The target was a DUF5640 domain-containing protein from Gammaproteobacteria.

Target sequence: MNHLTRSYKLFAVVCLSAFLFACASTPNYSEYILGQWDTEISGFPITLEYSDTEISVIGFGQSIPYVLEGNTISFEFQGMQVSTIEIVSDNEMVHTNTTTQAEQTMKRKL

Starting nanobody, numbered sequentially along the chain: QVQLVESGGGPVEAGGSLRLSCAASGRPPKRYVAAWFRQAPGKEREFLSVLLGNGIIMSIADSVKGRFTMSRDPAKITVYLQMNGLKPEDTAVYYCAAVEYTGDIDYLDPSDYDDWGQGTQVTVSS

Folding the sequences together gives this model.
């Protein structure tokens, strides 16, 4: 009785730990970032659009290719820009520029 | 309300350079957009480049990318267009334009701009 009960509790803990580990290990950043996001550049409210391969600013007609590796995004805009992405929720992310440490909050445009 | 005056145009040989200036009088909105356009004879007005009032360049036309550079003087209400490697097909009247930034219009479209200079002629000889 105690051995079977102990084995069930250990098995349940292992399954729960594996579930939590799997949920935390590999967000799909490439699918997460797709679409339109509201943000701000130096006091200017802007909307960004991410396609599979490019970033554009709505109203300015130009697209810039980006590279996404894990949670790190890079693109050429007035020099090479490299940021890490933090997923806050389904509809909010924060990009932190790796050189300047500037944070840019982005909210998904619904 | 802002009045815009372009300067720095003129004749230039192919391969040469010019720097256009757009001086503003009055007080621009806190959030404005400034752009350069050009119009060759018999053609529609062509978008060249646009920046936010803080100096960030938001777009540049592919036809001039690598040759033309837009900038502003942070100490003055003045924007510039540096034109290098000029070609005869760059012959046009060059205009600067400005509008209040609202985020909901097409800033490459000349019909969306409220304030325009009178233009400066650039003539590139072969």
């Amino acid at each position: 009785m105690n051995h079977l009960t102990r084995s069930y509790k250990l098995f349940a803990v292992v399954c729960l730990s594996a579930f939590l580990f799997a949920c935390a290990s590999t967000p799909n950043y490439s699918e997460y970032i797709l679409g339109q996001w509201d943000t701000e550049i130096s006091g200017f409210p802007i909307t960004l659009e991410y396609s599979d391969t490019e970033i554009s600013v709505i109203g300015f007609g130009q697209s810039i290719p980006y590279v996404l590796e894990g949670n790190t995004i890079s693109f050429e805009f007035q020099g090479m820009q490299v940021s890490t992405i933090e997923i806050v929720s389904d509809n909010e992310m924060v990009h932190t520029n790796t050189t300047t440490q500037a944070e840019q909050t982005m909210k998904r445009k619904l | 309300q802002v009045q815009l005056v372009e300067s720095g145009g003129g004749p230039v040989e192919a391969g040469g350079s010019l720097r256009l200036s757009c001086a503003a009088s009055g007080r621009p909105p806190k959030r404005y957009v400034a752009a350069w356009f050009r119009q060759a004879p018999g053609k529609e007005r062509e978008f060249l480049s646009v920046l936010l009032g803080n100096g960030i360049i938001m777009s540049i036309a592919d036809s001039v990318k690598g040759r033309f550079t837009m900038s502003r003087d942070p100490a003055k209400i003045t924007v510039y267009l540096q034109m290098n490697g000029l070609k005869p097909e760059d012959t046009a009247v060059y205009y600067c334009a400005a509008v209040e930034y609202t985020g909901d219009i097409d800033y490459l479209d000349p019909s969306d701009y409220d304030d325009w200079g009178q233009g400066t002629q650039v003539t590139v000889s072969s």

All structures were modelled, so every effect on binding described here is a prediction rather than a measurement.

Round 1 introduced R31W in CDR1 and M58H in CDR2, and predicted affinity was lower than for the starting design, the initial baseline. The binder's Arg31 had hydrogen-bonded to the backbone of target Gly43 and rested against Phe44 and Pro45. Tryptophan lay against Gly43 and Phe44 without that bond. Binder Met58 had covered target Val57 and Phe60, whereas the more polar histidine only grazed Gln62. Either loss could have been responsible, and both mutations were dropped.

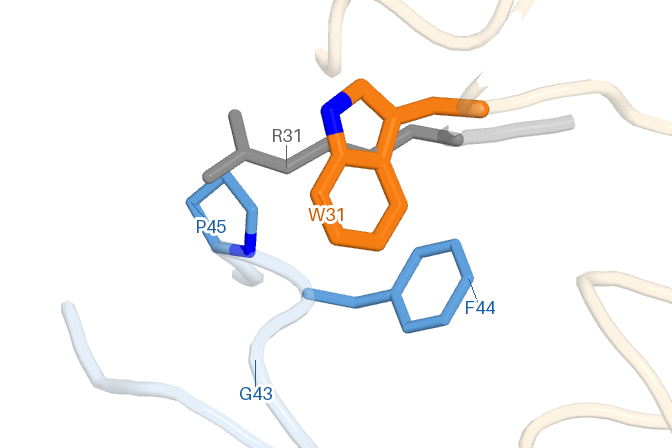
R31W beside target Gly43, Phe44 and Pro45, with the old side chain gray, the new one orange and target residues blue. Only one of the repeated predictions is pictured each time, with dashes for its possible hydrogen bonds; a bond that most other predictions lack is treated as absent in the text.

Round 2 paired M58Y with Y107W in CDR3, and the calculation strongly disfavored the result. In the baseline, binder Met58 and Tyr107 both leaned on target Phe60, and Tyr107 shared a backbone-to-backbone hydrogen bond with target Gly59. The variant could not be placed reliably, so its contacts were unknown. The larger side chains may have crowded the space around Phe60.

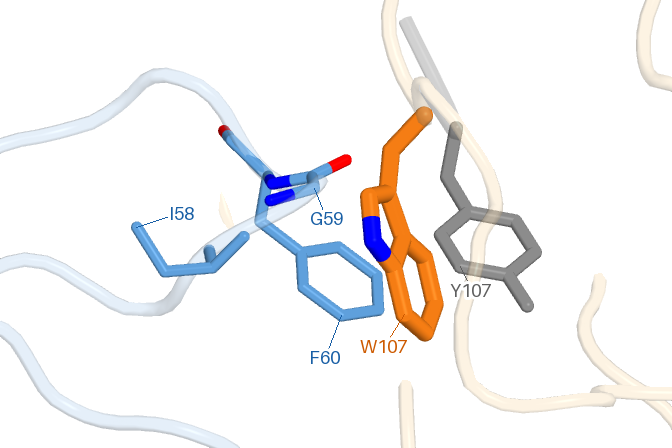
Y107W, overlaid on the baseline pose, with target Ile58, Gly59 and Phe60.

With N54L and Y107K in round 3, the modelled interaction got weaker. Binder Asn54, in CDR2, had touched target Phe44, but leucine found no lasting partner. Lys107 kept the bond to target Gly59, which needed only main-chain atoms, and still met Phe60, but it lost the tyrosine's packing against Gly59. Reduced packing at either position was a plausible cause.

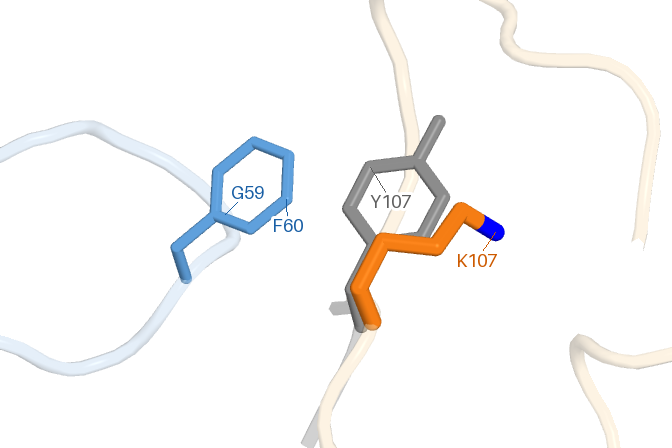
Y107K next to target Gly59 and Phe60.

Round 4 tested S59D alone, which was predicted to be deleterious. This CDR2 serine had nestled against target Phe60 and Gln62, hydrogen-bonding to Gln62 and to the Phe60 backbone. Aspartate scarcely reached Gln62, and binder Arg31, Ile60 and Tyr101 also lost their hydrogen bonds, despite new contacts with target Ile41 and Phe60 elsewhere. A carboxylate cannot donate a hydrogen bond as a hydroxyl can, which may have unsettled the whole arrangement.

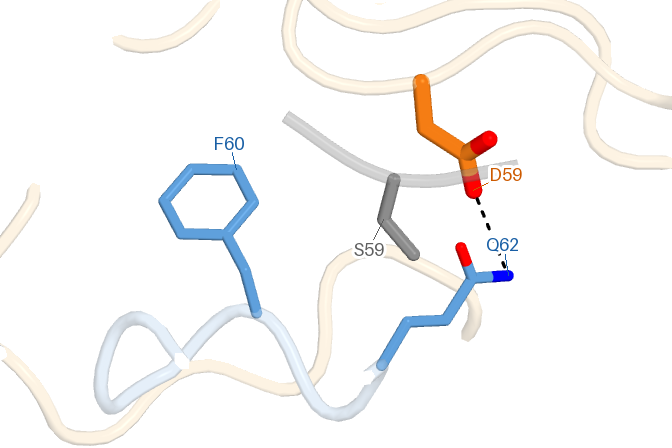
S59D with target Phe60 and Gln62.

In round 5, I57T left predicted affinity essentially unchanged. The binder's Ile57, in CDR2, had only brushed target Phe77 and Gln78, and threonine still brushed Phe77. With so little contact, a smaller, more polar side chain apparently had little to gain or lose. The starting design remained the baseline.

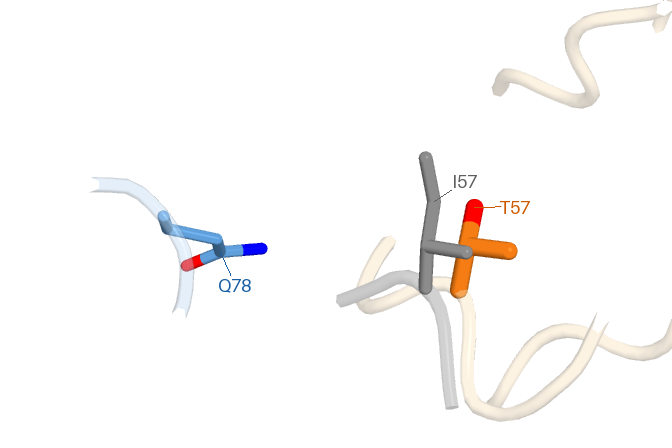
I57T near target Gln78.

R31K and N54I, combined in round 6, were predicted to be neutral and were not kept. Binder Lys31 preserved the hydrogen bond to the target's Gly43 backbone and the contact with Phe44, though not with Pro45. Ile54 sat against target Phe44, as asparagine had. Both replacements seemed to do roughly the same work as the originals.

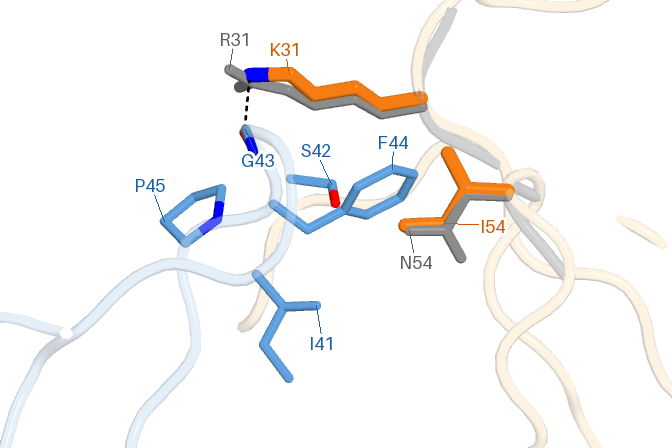
R31K and N54I alongside target Ile41, Ser42, Gly43, Phe44 and Pro45.

Round 7 brought I57V, I105L and D112E together, and predicted affinity increased. The contacts did not explain why. Binder position 57 still skimmed target Phe77 and Gln78, while in CDR3 position 105 stayed at the fringe of target Gly59 and position 112 had no consistent partner. None of these conservative mutations could be credited individually, and all three entered the new baseline.

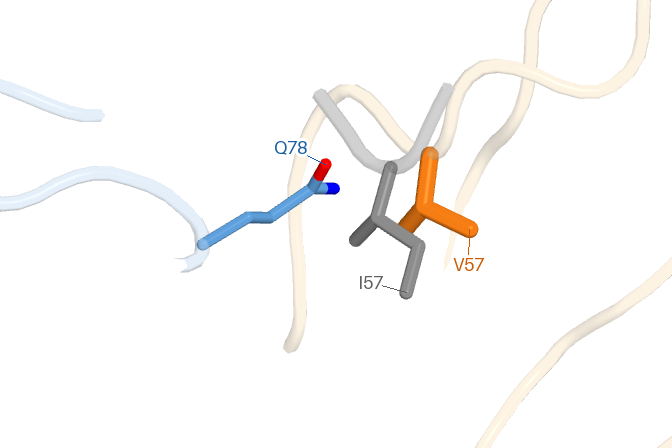
I57V near target Gln78.

Round 8 added N54S and G103K, and the modelled interaction got stronger. Binder Ser54 exchanged contact with target Phe44 for a hydrogen bond to Ser42. In CDR3, Gly103 had made no stable contact, but lysine laid its hydrocarbon stem along target Pro45 and Ile46 and formed a salt bridge with Asp38. It also came close to the like charge of target Lys109.

Nearby, binder Asp104 gained a salt bridge to that same Lys109, perhaps offsetting the repulsion, and binder Tyr101 reached target Ile46. The added packing and charge pairing offered a likely explanation, although the two mutations were not tested separately. Both were carried forward.

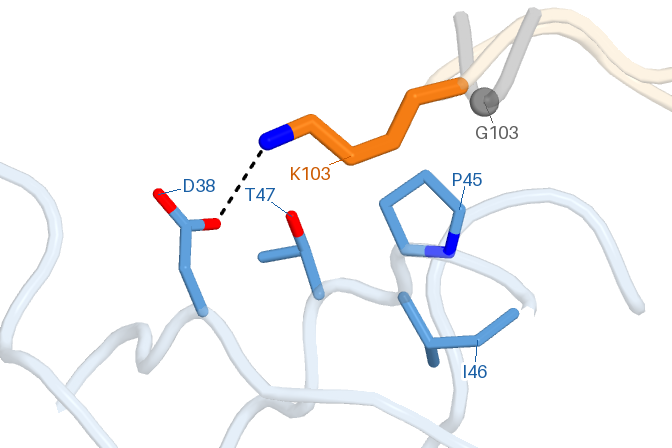
G103K with target Asp38, Pro45, Ile46 and Thr47.

The calculation neither favored nor disfavored L108I in round 9. The CDR3 leucine had contacted target Phe60 and Gly61, while isoleucine, which branches closer to the backbone, met only Gly61. Binder Lys103 gained a hydrogen bond to target Thr47, and Asp104 lost its salt bridge to target Lys109. These shifts may have cancelled out, and Leu108 stayed.

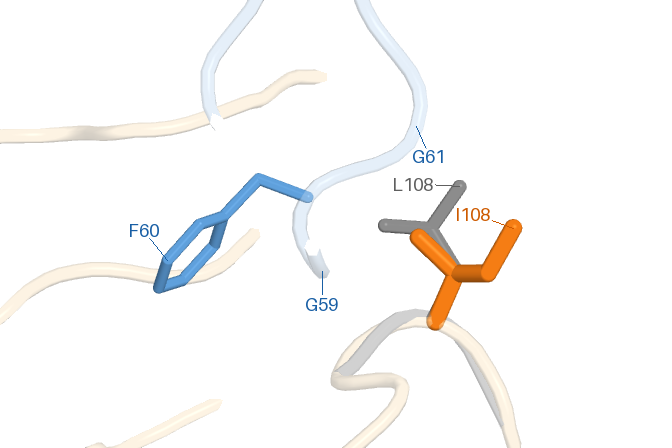
L108I beside target Gly59, Phe60 and Gly61.

After S54H in round 10, predicted affinity was much lower. The binder's serine had hydrogen-bonded to target Ser42, but histidine made only glancing contact with Ser42 and Phe44, and binder Tyr101 slipped away from target Ile46. The bulky ring probably fitted poorly beside this target loop, where a small hydroxyl had found a partner.

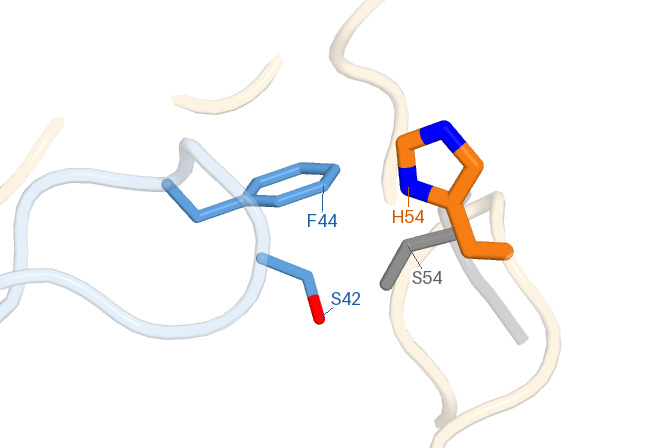
S54H with target Ser42 and Phe44.

Round 11 tried L105K, with no appreciable change in the modelled interaction. Leucine and lysine alike hardly touched target Gly59, suggesting that this CDR3 position was exposed enough to tolerate a charge. The salt bridge between binder Asp104 and target Lys109 again disappeared without an evident cost, so it was probably not essential. The baseline retained Leu105.

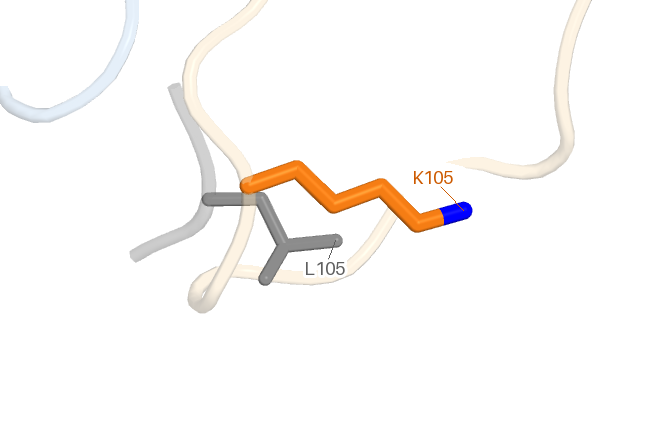
L105K, with no target residue close enough to be drawn.

Y101R, in round 12, was predicted to be highly deleterious. Binder Tyr101, in CDR3, had spanned target Phe44, Pro45, Ile46 and Phe60 while hydrogen-bonding to the Pro45 backbone. No trustworthy arrangement emerged for the arginine variant. A flexible, charged side chain was presumably a poor substitute for an aromatic ring on this hydrophobic patch.

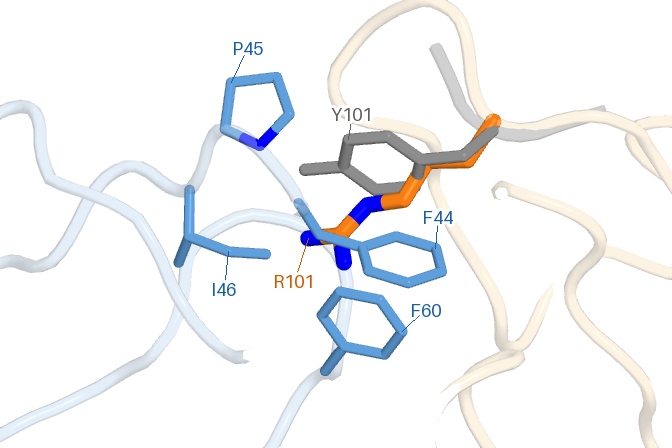
Y101R, overlaid on the baseline pose, with target Phe44, Pro45, Ile46 and Phe60.

Round 13 introduced D106P, which the calculation favored. Like the aspartate before it, the proline only grazed target Gly59. The contacts changed elsewhere in CDR3: binder Asp104 gained a hydrogen bond to target Thr47 and packing against Ile58, while Tyr101 let go of target Ile46. Proline restricts the backbone, so it may have held the loop in a shape that suited its neighbors. This variant became the baseline.

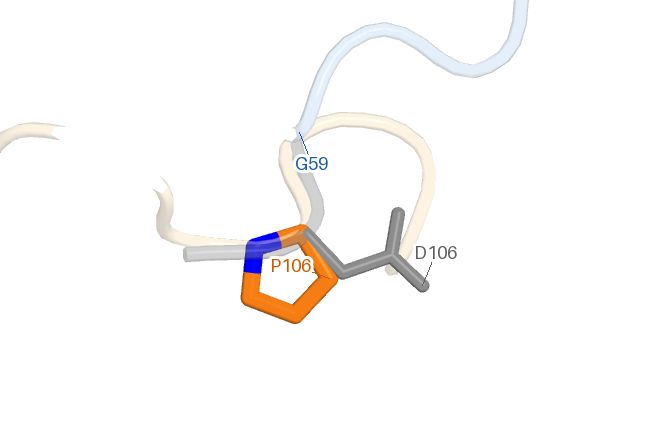
D106P near target Gly59.

When round 14 combined I56H and P106Y, predicted affinity decreased sharply. Binder Ile56, in CDR2, had lain against target Ile41 and Phe77, and histidine kept only Ile41. Tyr106 added contact with target Gly59 and Gly61. Among other shifts, however, the hydrogen bonds from binder Ser54 to target Ser42 and from binder Asp104 to target Thr47 vanished. Losing the proline's restraint, the Phe77 contact or both could have outweighed the extra packing.

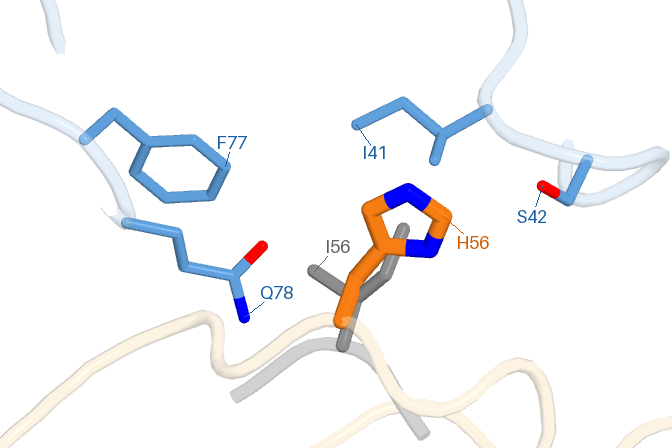
I56H among target Ile41, Ser42, Phe77 and Gln78.

Round 15 made R31K and K103Y, and the modelled interaction weakened. This time binder Lys31 touched target Gly43 and Phe44 without the backbone hydrogen bond. Tyr103 still covered target Pro45 and Ile46 but could not form the salt bridge with Asp38. Since R31K had been part of a neutral pair earlier, the missing charge was a reasonable suspect, though the lost bond at position 31 may also have mattered.

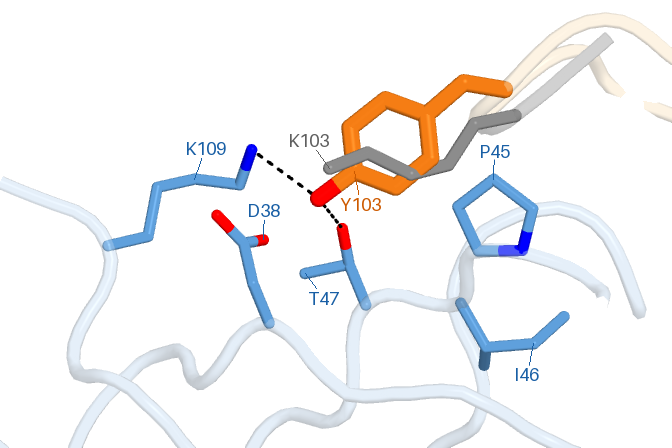
K103Y with target Asp38, Pro45, Ile46, Thr47 and Lys109.

Y101W and L108F followed in round 16 and were disfavored by the calculation. Binder Trp101 retained the tyrosine's contacts, including the bond to the target's Pro45 backbone, and added Ile46. Phe108 kept target Phe60 and Gly61 and added Gly59. The contacts alone did not account for the result. The larger rings may have introduced strain, since touching more of a target need not mean fitting it better.

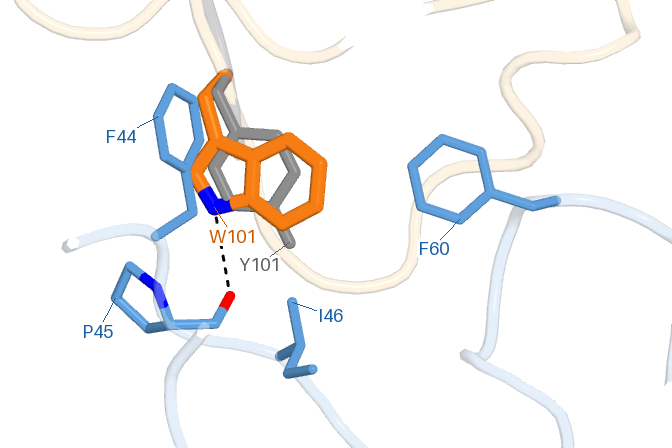
Y101W beside target Phe44, Pro45, Ile46 and Phe60.

In round 17, Y101K made predicted affinity far lower. The binder gave up the ring that had rested on target Phe44, Pro45 and Phe60, and the variant had no dependable placement from which to read new contacts. Together with the arginine result, this suggested that the patch tolerated a positive charge poorly in place of tyrosine.

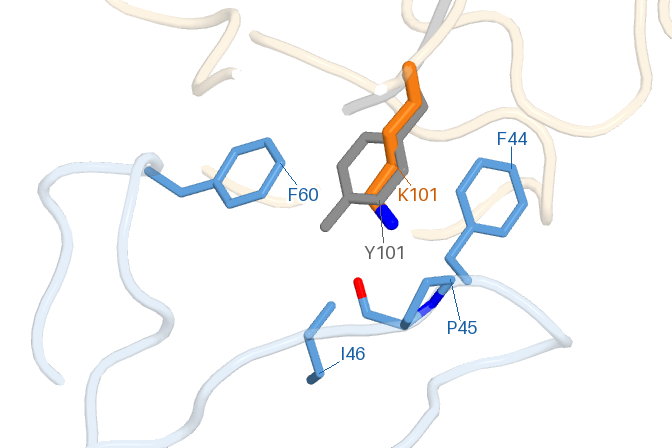
Y101K, overlaid on the baseline pose, with target Phe44, Pro45, Ile46 and Phe60.

Round 18 joined I56E with L105I, a pair predicted to be neutral. Binder Glu56 maintained contact with target Ile41 and Phe77 and hydrogen-bonded to Ser42, while binder Ser54 lost its own bond to that residue. Position 105 remained marginal to target Gly59. One hydrogen bond seemed simply to have replaced another, and neither mutation was kept.

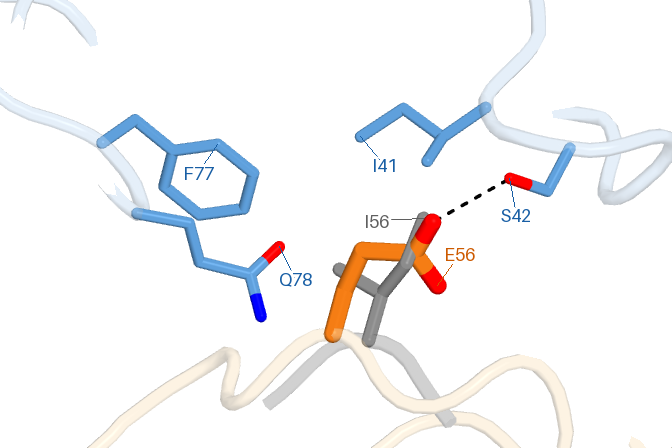
I56E among target Ile41, Ser42, Phe77 and Gln78.

The best design overall was the baseline from round 13. It carried N54S, I57V, G103K, I105L, D106P and D112E, and its predicted affinity was far higher than at the start, with a confidently modelled interface.

Final sequence: QVQLVESGGGPVEAGGSLRLSCAASGRPPKRYVAAWFRQAPGKEREFLSVLLGSGIVMSIADSVKGRFTMSRDPAKITVYLQMNGLKPEDTAVYYCAAVEYTKDLPYLDPSEYDDWGQGTQVTVSS

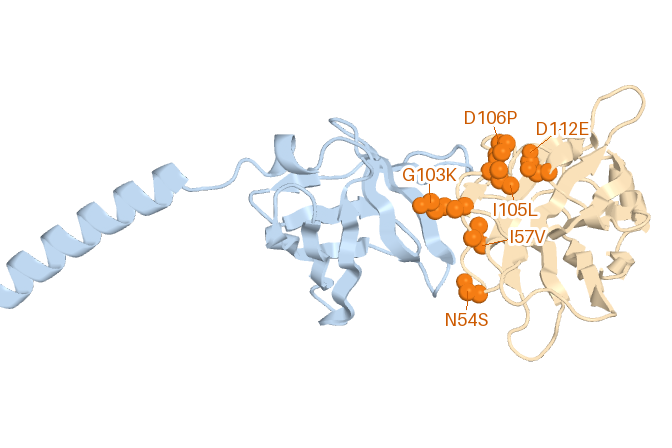
The whole final complex, with the target pale blue, the binder pale orange and side chains that differ from the start shown as orange spheres.

Against this target, the predictions favored a binder that covered the target's Phe44 and Phe60 with well-fitting hydrophobic side chains. Tyr101 touched both, supported by binder Val50, Leu52, Met58, Tyr107 and Leu108, while position 56 covered target Ile41 and Phe77. Hydrogen bonds to the target's backbone surrounded this core, from a long donor at binder position 31, a small hydroxyl at 59, Tyr101 and the main chain of 107. Binder Ser59 and the Ile60 backbone also held target Gln62.

At the edges, the calculation favored a small polar serine at binder position 54 together with a lysine at 103 that reached target Asp38, and a proline at 106, with which Asp104 engaged target Thr47 and Ile58. Binder positions 57 and 105 appeared tolerant. The predictions argued against a positive charge at 101, aspartate at 59 and histidine at 54. They also discouraged bulkier aromatic rings around the target's two phenylalanines, although that evidence came only from combined mutations.